The target is a bacterial maturase, or possibly one domain of it. The site in question is a largely helical surface where arginines and lysines surround exposed aromatic side chains.

Target sequence: MKRRTSRQKYRASLANFRVWSKENRNLPLRLLFGKLNSKLHGYYNYYGLRFNSKSLWDFLYQVERILFKWINSRSQKKSYNWKGFKQLLEEFKVPRPRIAANF

The starting binder is an antibody Fv: VH: QVQLVQSGGGVVQPRRSLRLSCAASGFTFSDYDMHWVRQAPGKGLEWVAVIFYNGSEKYYADSVKGRFTVSRDNSKNTLYLQMNSLRAEDTSVYYCAREGDYDDDSDTFINGLDTWGQGTLVTVSS VL: QPVLTQPPSASGSPGQRVTISCSGSSSNIGGFMVNWYQQLPGTAPKLLIYSDDERLSGVPDRFSGSKSGTSASLAISGLQSEDEAVYYCAARDDDMPPSFVFGGGTKLTVL

Predicted structure:
């Protein structure tokens, strides 16, 4: 199995997340965010072990956009504005990249 | 073809208002976040505003906050910029731009402004 | 004032390689991917490079992007007269992630 560059990992992770979000958008929110958190921890850990790139904030932003769109596409379920969605991420303790240099 | 066609510019006096329009075609407009970017004569690009795909969120540069309002009508595939209390320093070419999204062909997100309108000149002079 | 710093000008002769730098901070280039735009005289900008180093479809492979820390570069090899344009870098900023911040632009002259 060949190793992926940080660009290839970024692309694959977002593509997989998009498919996953579409297929799982109707899960109970606690379960949905439990799985999301595992995926983010895995991405952050993989990144810290194998790559020089520090584009983790961009990855998190794109994940948030993708999930925001799919959650708001659910028929007969609550829609969120961005502020409400960000509060939801805080409620479920969605991990953020560790940034020693960003203080 | 993905296309953004702009209209609504002109010469106006300070403290007056003007509304810019940006008509979209060739893509599903309601799937995309949309931006306004301006460029003063002989100067660089300055980001102005963004509106989310569903109209739920709007963000503005500090230089225009409280005076400009971005909006969209997804049923008409049209983006708008309402510019109130215009100042001489608002004189610029205004561009509408589409933020890219997931591209099935390349299996990646294009995370930049991948389509731009032709630009509309707004001149604020006394 | 532009948030990202670019040299105001650059020049090269046909066939040469030129690089254009873009300097930012940990709140933008340090955590977000860099885009590059080309603006030919009298036209709207167009996206050349996204995600630090990915060329948009139709962009010649003599254009390349790179990023290190809080700085980015656009390199143009095999310089041609049609490359004469203004080049802008851009990235998101942690203060307002839905927005973009731009560099001041670099005017490339082909001698």
């Amino acid at each position: 199995m060949k190793r992926r560059t940080s660009r290839q990992k970024y692309r694959a992770s977002l593509a997989n997340f998009r498919v996953w979000s579409k297929e799982n958008r109707n899960l109970p929110l606690r379960l949905l965010f439990g799985k999301l958190n595992s995926k983010l921890h895995g991405y952050y850990n993989y990144y810290g072990l194998r790559f020089n790139s520090k584009s983790l904030w961009d990855f998190l932003y794109q994940v948030e956009r993708i999930l925001f769109k799919w959650i708001n596409s659910r028929s007969q379920k609550k829609s969120y504005n961005w502020k409400g969605f960000k509060q939801l991420l805080e409620e479920f303790k969605v991990p953020r990249p560790r940034i020693a240099a960003n203080f | 073809q993905v296309q953004l066609v702009q209209s609504g510019g002109g010469v106006v006096q300070p403290r007056r208002s003007l509304r810019l329009s940006c008509a979209a075609s060739g893509f599903t407009f309601s799937d995309y976040d949309m931006h306004w970017v301006r460029q003063a004569p002989g100067k660089g690009l300055e980001w102005v505003a963004v509106i989310f795909y569903n109209g739920s969120e709007k963000y503005y540069a500090d230089s225009v906050k409280g005076r400009f309002t971005v909006s969209r009508d997804n049923s008409k595939n049209t983006l708008y910029l309402q510019m109130n209390s215009l100042r001489a320093e608002d004189t610029s070419v205004y561009y509408c731009a589409r933020e890219g999204d997931y591209d099935d062909d390349s299996d990646t997100f294009i995370n930049g402004l991948d389509t731009w309108g032709q630009g509309t000149l707004v001149t604020v002079s006394s | 004032q532009p948030v990202l710093t670019q040299p105001p000008s650059a020049s090269g002769s046909p066939g040469q390689r030129v690089t254009i730098s873009c300097s930012g901070s940990s709140s933008n280039i340090g955590g977000f991917m860099v885009n590059w735009y080309q603006q030919l005289p009298g036209t709207a900008p167009k996206l050349l490079i996204y995600s630090d180093d990915e060329r948009l479809s139709g962009v010649p492979d003599r254009f390349s992007g790179s990023k290190s820390g809080t700085s980015a570069s656009l390199a143009i090899s095999g310089l041609q007269s049609e490359d004469e344009a203004v080049y802008y870098c851009a990235a998101r900023d942690d203060d307002m992630p839905p927005s973009f911040v731009f560099g001041g632009g670099t005017k490339l002259t082909v001698l």

Every structure and binding effect described here is a computational prediction, not a measurement. Binder residues are marked VH or VL and numbered sequentially along each chain, and unmarked residues belong to the target.

At the start, acidic groups meet the target's positive charges: VH D33 and VH E99 pair with R65, VH D101 with K69, and VL D53 and VL E54 with R7. CDR-H2 covers F68 and W82, while the light chain lies against W57, D58 and Y61. This design is the first incumbent, the best so far, on which mutants are built until one replaces it.

## Mutant 1

It seems from the prediction that the VL G31R, VL F32L, VL P98Q mutant binds far less strongly than the incumbent.

VL G31 makes backbone-to-backbone hydrogen bonds with W57 and D58, VL F32 rests against the same residues, and VL P98 lies on Y61. The mutant cannot be placed reliably, so any reason is an inference: arginine may crowd the close backbone approach, while leucine and glutamine give up rings suited to aromatic partners.

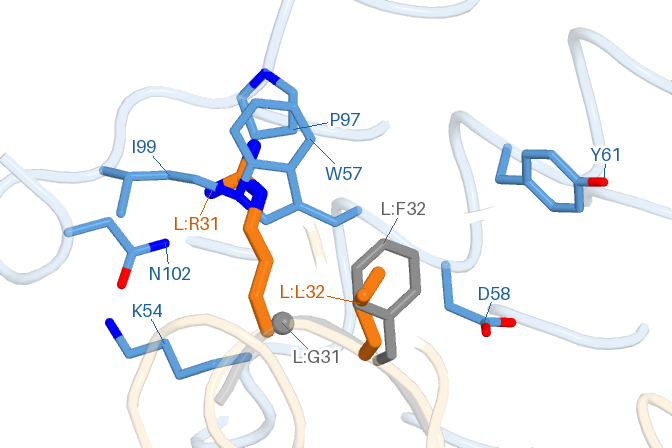
VL G31R and VL F32L overlaid on the incumbent's pose near W57, D58 and Y61, with old side chains gray, new ones orange and target residues blue. The close-ups each come from a single predicted structure, whose polar contacts are dashed; the text follows the consensus of the predictions, so the two can differ.

## Mutant 2

With VH Y59F, VH Y102S and VL P97W, the predicted grip on the target loosens sharply.

In the incumbent, VH Y102 covers A15 and R18, VL P97 sits against Y61, and VH Y59 only grazes W82. No dependable structure emerges, but serine plausibly leaves a gap where the CDR-H3 ring was, and tryptophan may be too bulky beside Y61.

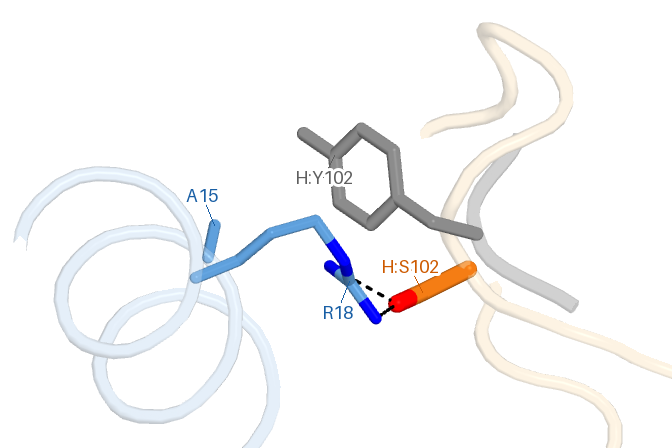
VH Y102S beside the target's A15 and R18.

## Mutant 3

VH D33E, VH N54W and VL G30S, applied together, yield a much looser binder in the model.

VH D33 forms a salt bridge with R65. Glutamate keeps the charge, but its extra carbon could misalign the pair. VH N54 skims F68 and N72, and VL G30 skims K54, so added bulk there might also interfere. With the mutant's position uncertain, these remain possibilities.

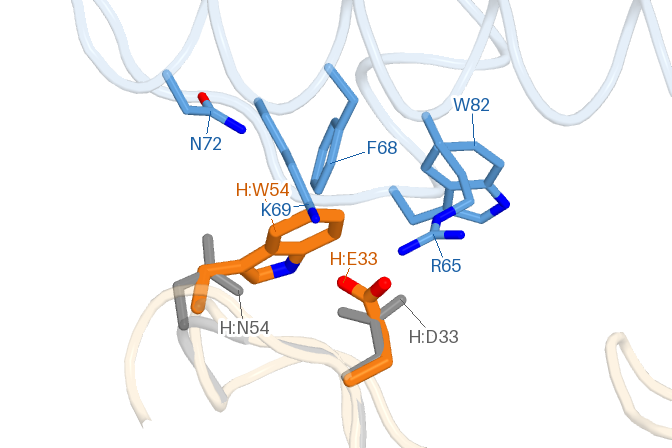
VH D33E and VH N54W overlaid on the incumbent's pose near R65, F68 and N72.

## Mutant 4

For VH N54L, VL M33L and VL R92I, the computed verdict is a large loss.

VL R92 sits close to the like-charged R65, so removing it might seem helpful, but it also leans on Y61. VL M33 fits against Y10, S55 and D58, while VH N54 is peripheral. Branched replacements may fail to reproduce the packing of the long, flexible arginine and methionine, though there is no trustworthy pose to check.

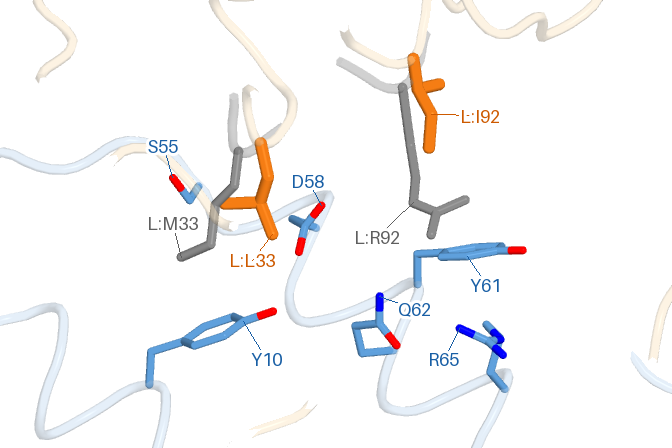
VL R92I and VL M33L overlaid on the incumbent's pose near Y10, D58, Y61 and R65.

## Mutant 5

The combination of VL D53R, VL D94T and VL P98R appears highly detrimental to predicted binding.

VL D53R reverses a charge that pairs with R7, and VL P98R replaces a compact contact on Y61. VL D94 only brushes W57 and R96. The complex is not modelled with confidence, but adding positive charge against so basic a surface probably causes repulsion.

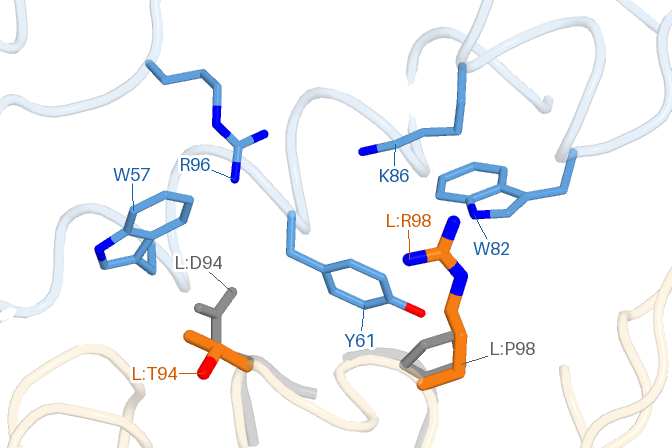
VL P98R and VL D94T overlaid on the incumbent's pose near W57, Y61 and R96.

## Mutant 6

The VH Y53I, VH S56T, VL S26K mutant seems, by calculation, to bind much less strongly than the incumbent.

VH Y53 lies across F68 and K69, whereas VH S56 and VL S26 scarcely reach the target. Losing the tyrosine's flat face, which suits both a phenyl ring and a lysine's carbon chain, is the likeliest cause, although the mutant's placement is unresolved.

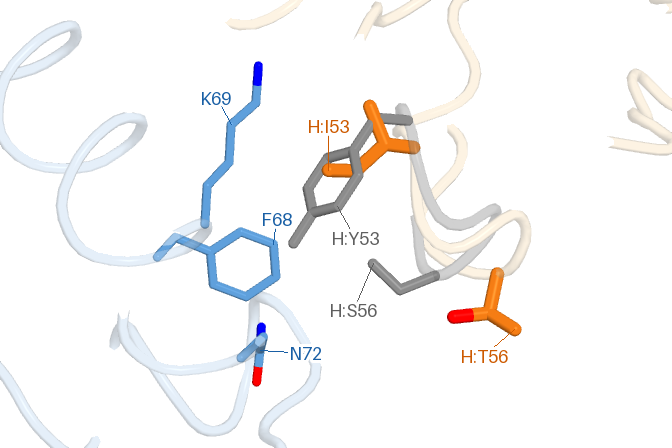
VH Y53I and VH S56T overlaid on the incumbent's pose near F68, K69 and N72.

## Mutant 7

The modelled grip of the VH Y53V, VH Y59D, VH N111S mutant loosens greatly.

Again a branched aliphatic residue replaces the ring on F68 and K69, and again no reliable pose results. Serine may also be too short to keep the hydrogen bond from VH N111 to D58, and aspartate puts a charge near W82.

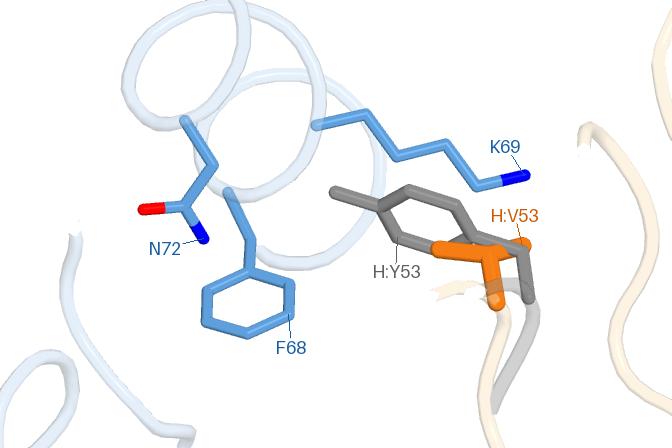
VH Y53V overlaid on the incumbent's pose near F68, K69 and N72.

## Mutant 8

Applied to the incumbent, VH F52L, VH Y53W and VH N111S yield what is predicted to be a looser binder.

Leucine removes the ring that VH F52 sets against F68 and W82. The loss is milder than in mutant 7, which shares VH N111S, perhaps because VH position 53 stays aromatic. The other differences and an uncertain pose keep that reading tentative.

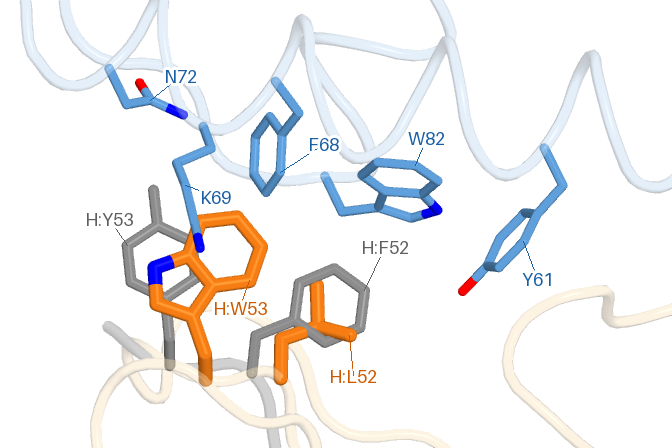
VH Y53W and VH F52L beside F68, K69 and W82.

## Mutant 9

For VH F52W, VH D103G and VL D94Y, the computed verdict is a gain. All three mutations pass into a new incumbent.

VH W52 keeps the packing on F68 and W82, and its larger ring also reaches R65. VH D103 had no stable contact, whereas the glycine's backbone hydrogen-bonds to R18, possibly because the loop bends more freely. VL Y94 makes no lasting contact.

Elsewhere, VH D31 gains a salt bridge with K69 and VH Y102 reaches Q62, while VH E99 and VH D101 lose their salt bridges. No single mutation can take the credit.

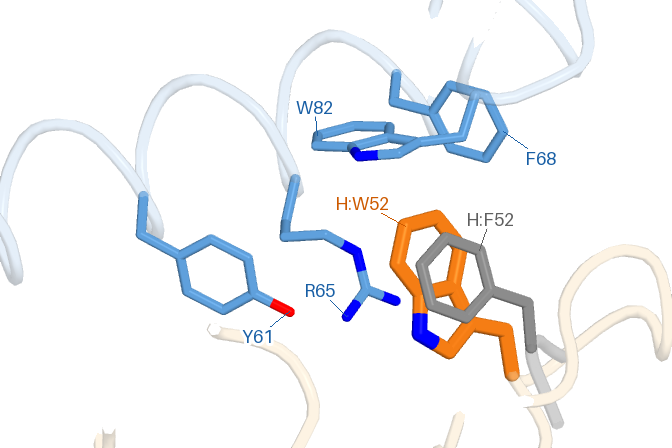
VH F52W beside Y61, R65, F68 and W82.

## Mutant 10

Together, VH D104Q, VH D105W and VL G31D appear severely detrimental to modelled binding.

In the new incumbent, VH D104 pairs with K22 and the backbone of VH D105 bonds to R18. Glutamine cannot form that salt bridge, and tryptophan may distort the loop. Aspartate at VL position 31 could both crowd the backbone contact and repel D58. No firm pose is available to separate these effects.

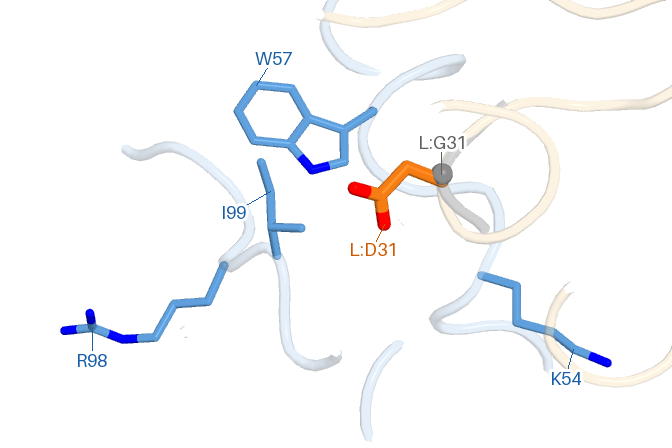
VL G31D overlaid on the incumbent's pose near K54 and W57.

## Mutant 11

It seems from the model that the VH D107E, VL S26N, VL Y94V mutant binds more strongly than the incumbent. It takes over, with all three mutations kept.

VL V94 settles against F103, which the tyrosine did not steadily contact, suggesting that a compact hydrophobic group fits better here. VH E107 stays at the margin near R11, A12 and A15, and VL N26 gives up the serine's faint contacts. VH D101 regains its salt bridge with K69, VH Y102 meets I66 and VH D105 meets V19, so some of the benefit may come from CDR-H3 shifting.

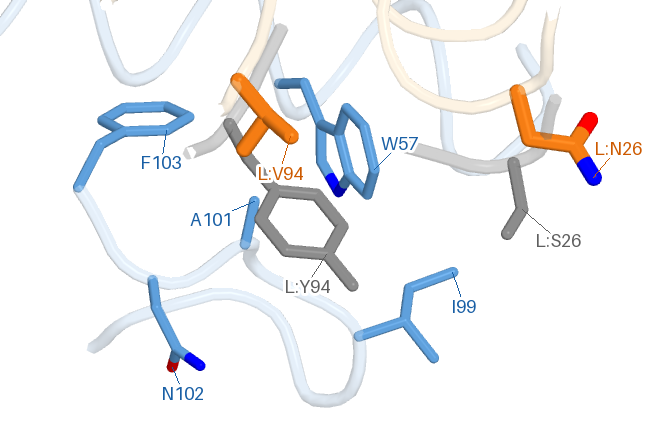
VL Y94V and VL S26N with W57, A101, N102 and F103.

## Mutant 12

With VH Y102P, VL G31H and VL E54D, the expected grip loosens.

Proline retains the backbone bond to R18 and the packing on I66, but not the tyrosine's reach to Q62 and R65. VL H31 leans on W57 in place of the glycine's backbone bond with D58. VL D54 pairs with R7 as well as R11, but VL D52 loses its own bridge to R7. The new contacts apparently do not repay those lost.

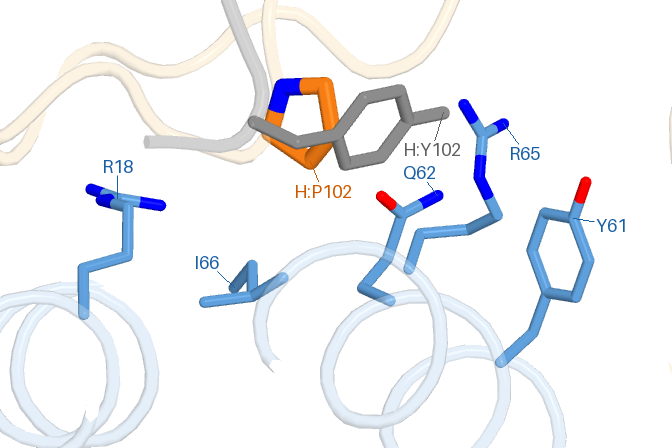
VH Y102P beside R18, Q62, R65 and I66.

## Mutant 13

VL N26Y, VL F32H and VL E54D, applied to the incumbent, yield a far looser binder by prediction.

VL F32 nestles against W57, D58 and F103, whereas histidine offers only a hydrogen bond to D58. Trading broad hydrophobic coverage for a polar link is probably costly. VL Y26 remains unengaged, VL D54 behaves as in mutant 12, and VH Y102 loses its contacts with R18 and Q62.

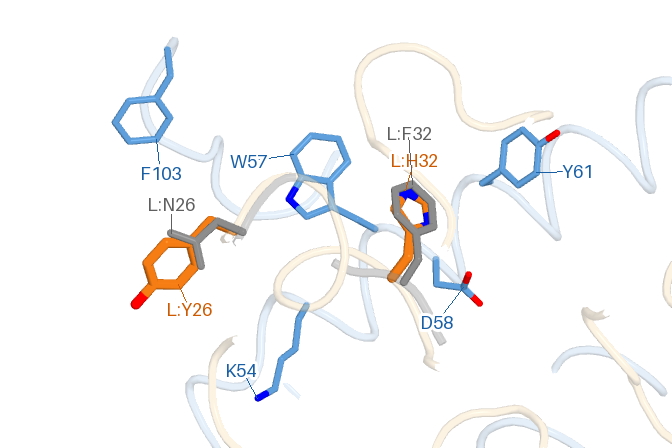
VL F32H and VL N26Y with W57, D58 and F103.

## Mutant 14

For VH G103E, VH D105W and VH E107W, the computed verdict is a large loss.

VH W107 finds A15, but VH W105 loses the aspartate's contact with V19, and VH E103 finds no steady partner. VH D104 also loses its backbone bond to R18, and VH D31 its salt bridge with K69. Although VH D101 now pairs with R18, the added bulk and missing glycine seem to reshape CDR-H3 unfavorably.

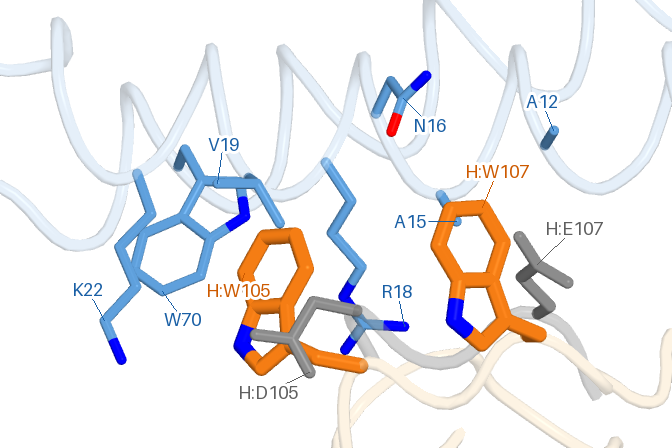
VH E107W and VH D105W beside A15, R18, V19 and K22.

## Mutant 15

The set of VH S56P, VH G103S and VH N111T appears strongly detrimental to predicted binding.

All three original residues touch the target only lightly in the incumbent, so their own contacts do not explain so large a loss. The effect may be indirect: VH Y102 moves from Q62 toward A15 and loses its backbone bond to R18, while the salt bridge from VH D31 to K69 disappears.

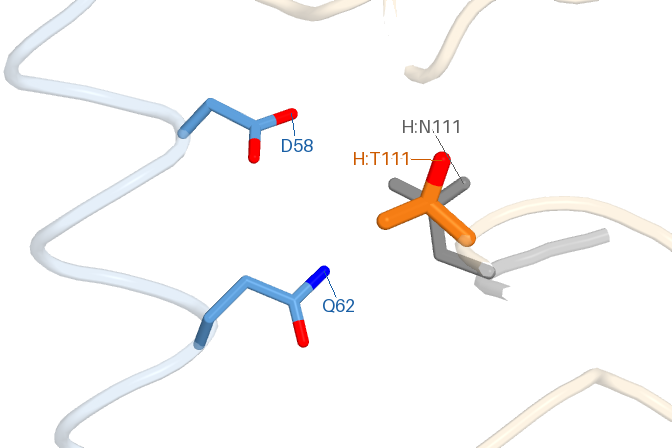
VH N111T beside D58 and Q62.

## What the predictions favor

The best design is mutant 11, which differs from the start by VH F52W, VH D103G, VH D107E, VL S26N and VL D94V. It is predicted to bind far better than the starting Fv, with moderate confidence in its modelled interface.

Final sequence: VH: QVQLVQSGGGVVQPRRSLRLSCAASGFTFSDYDMHWVRQAPGKGLEWVAVIWYNGSEKYYADSVKGRFTVSRDNSKNTLYLQMNSLRAEDTSVYYCAREGDYGDDSETFINGLDTWGQGTLVTVSS VL: QPVLTQPPSASGSPGQRVTISCSGSNSNIGGFMVNWYQQLPGTAPKLLIYSDDERLSGVPDRFSGSKSGTSASLAISGLQSEDEAVYYCAARDVDMPPSFVFGGGTKLTVL

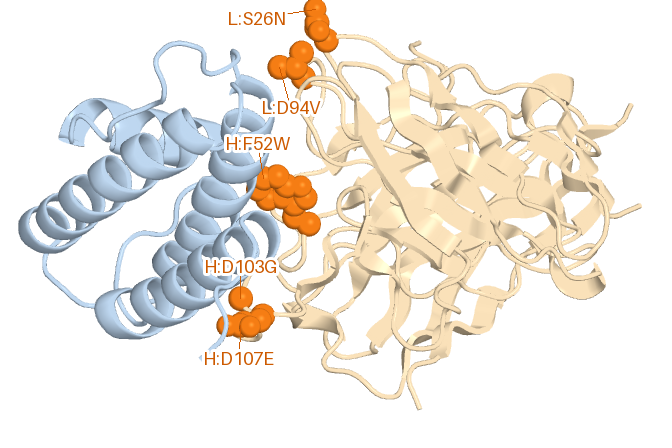
The final complex, with the target pale blue, the binder pale orange and side chains that differ from the start as orange spheres.

The predictions favor aromatic side chains on this target's exposed rings and long basic side chains: VH W52 and VH Y53 around F68, VH Y102 across Q62, R65 and I66, VH F109 on R18, and VL F32 on W57. Compact VL V94 and VL P97 suit F103, while the longer VL M33 and VL R92 reach Y10 and Y61, respectively.

They also favor acids facing the positive charges, with VH D33 at R65, VH D31 and VH D101 at K69, and VL D52, VL D53 and VL E54 along R7 and R11. Glycine is preferred at VL position 31, where the backbones meet, and at VH position 103, where it probably helps shape the loop.

The changes to avoid appear to be extra positive charge, loss of the contacting aromatic rings, and bulky residues in the acidic stretch of CDR-H3. Because every mutant combines several mutations, each of these preferences is an inference.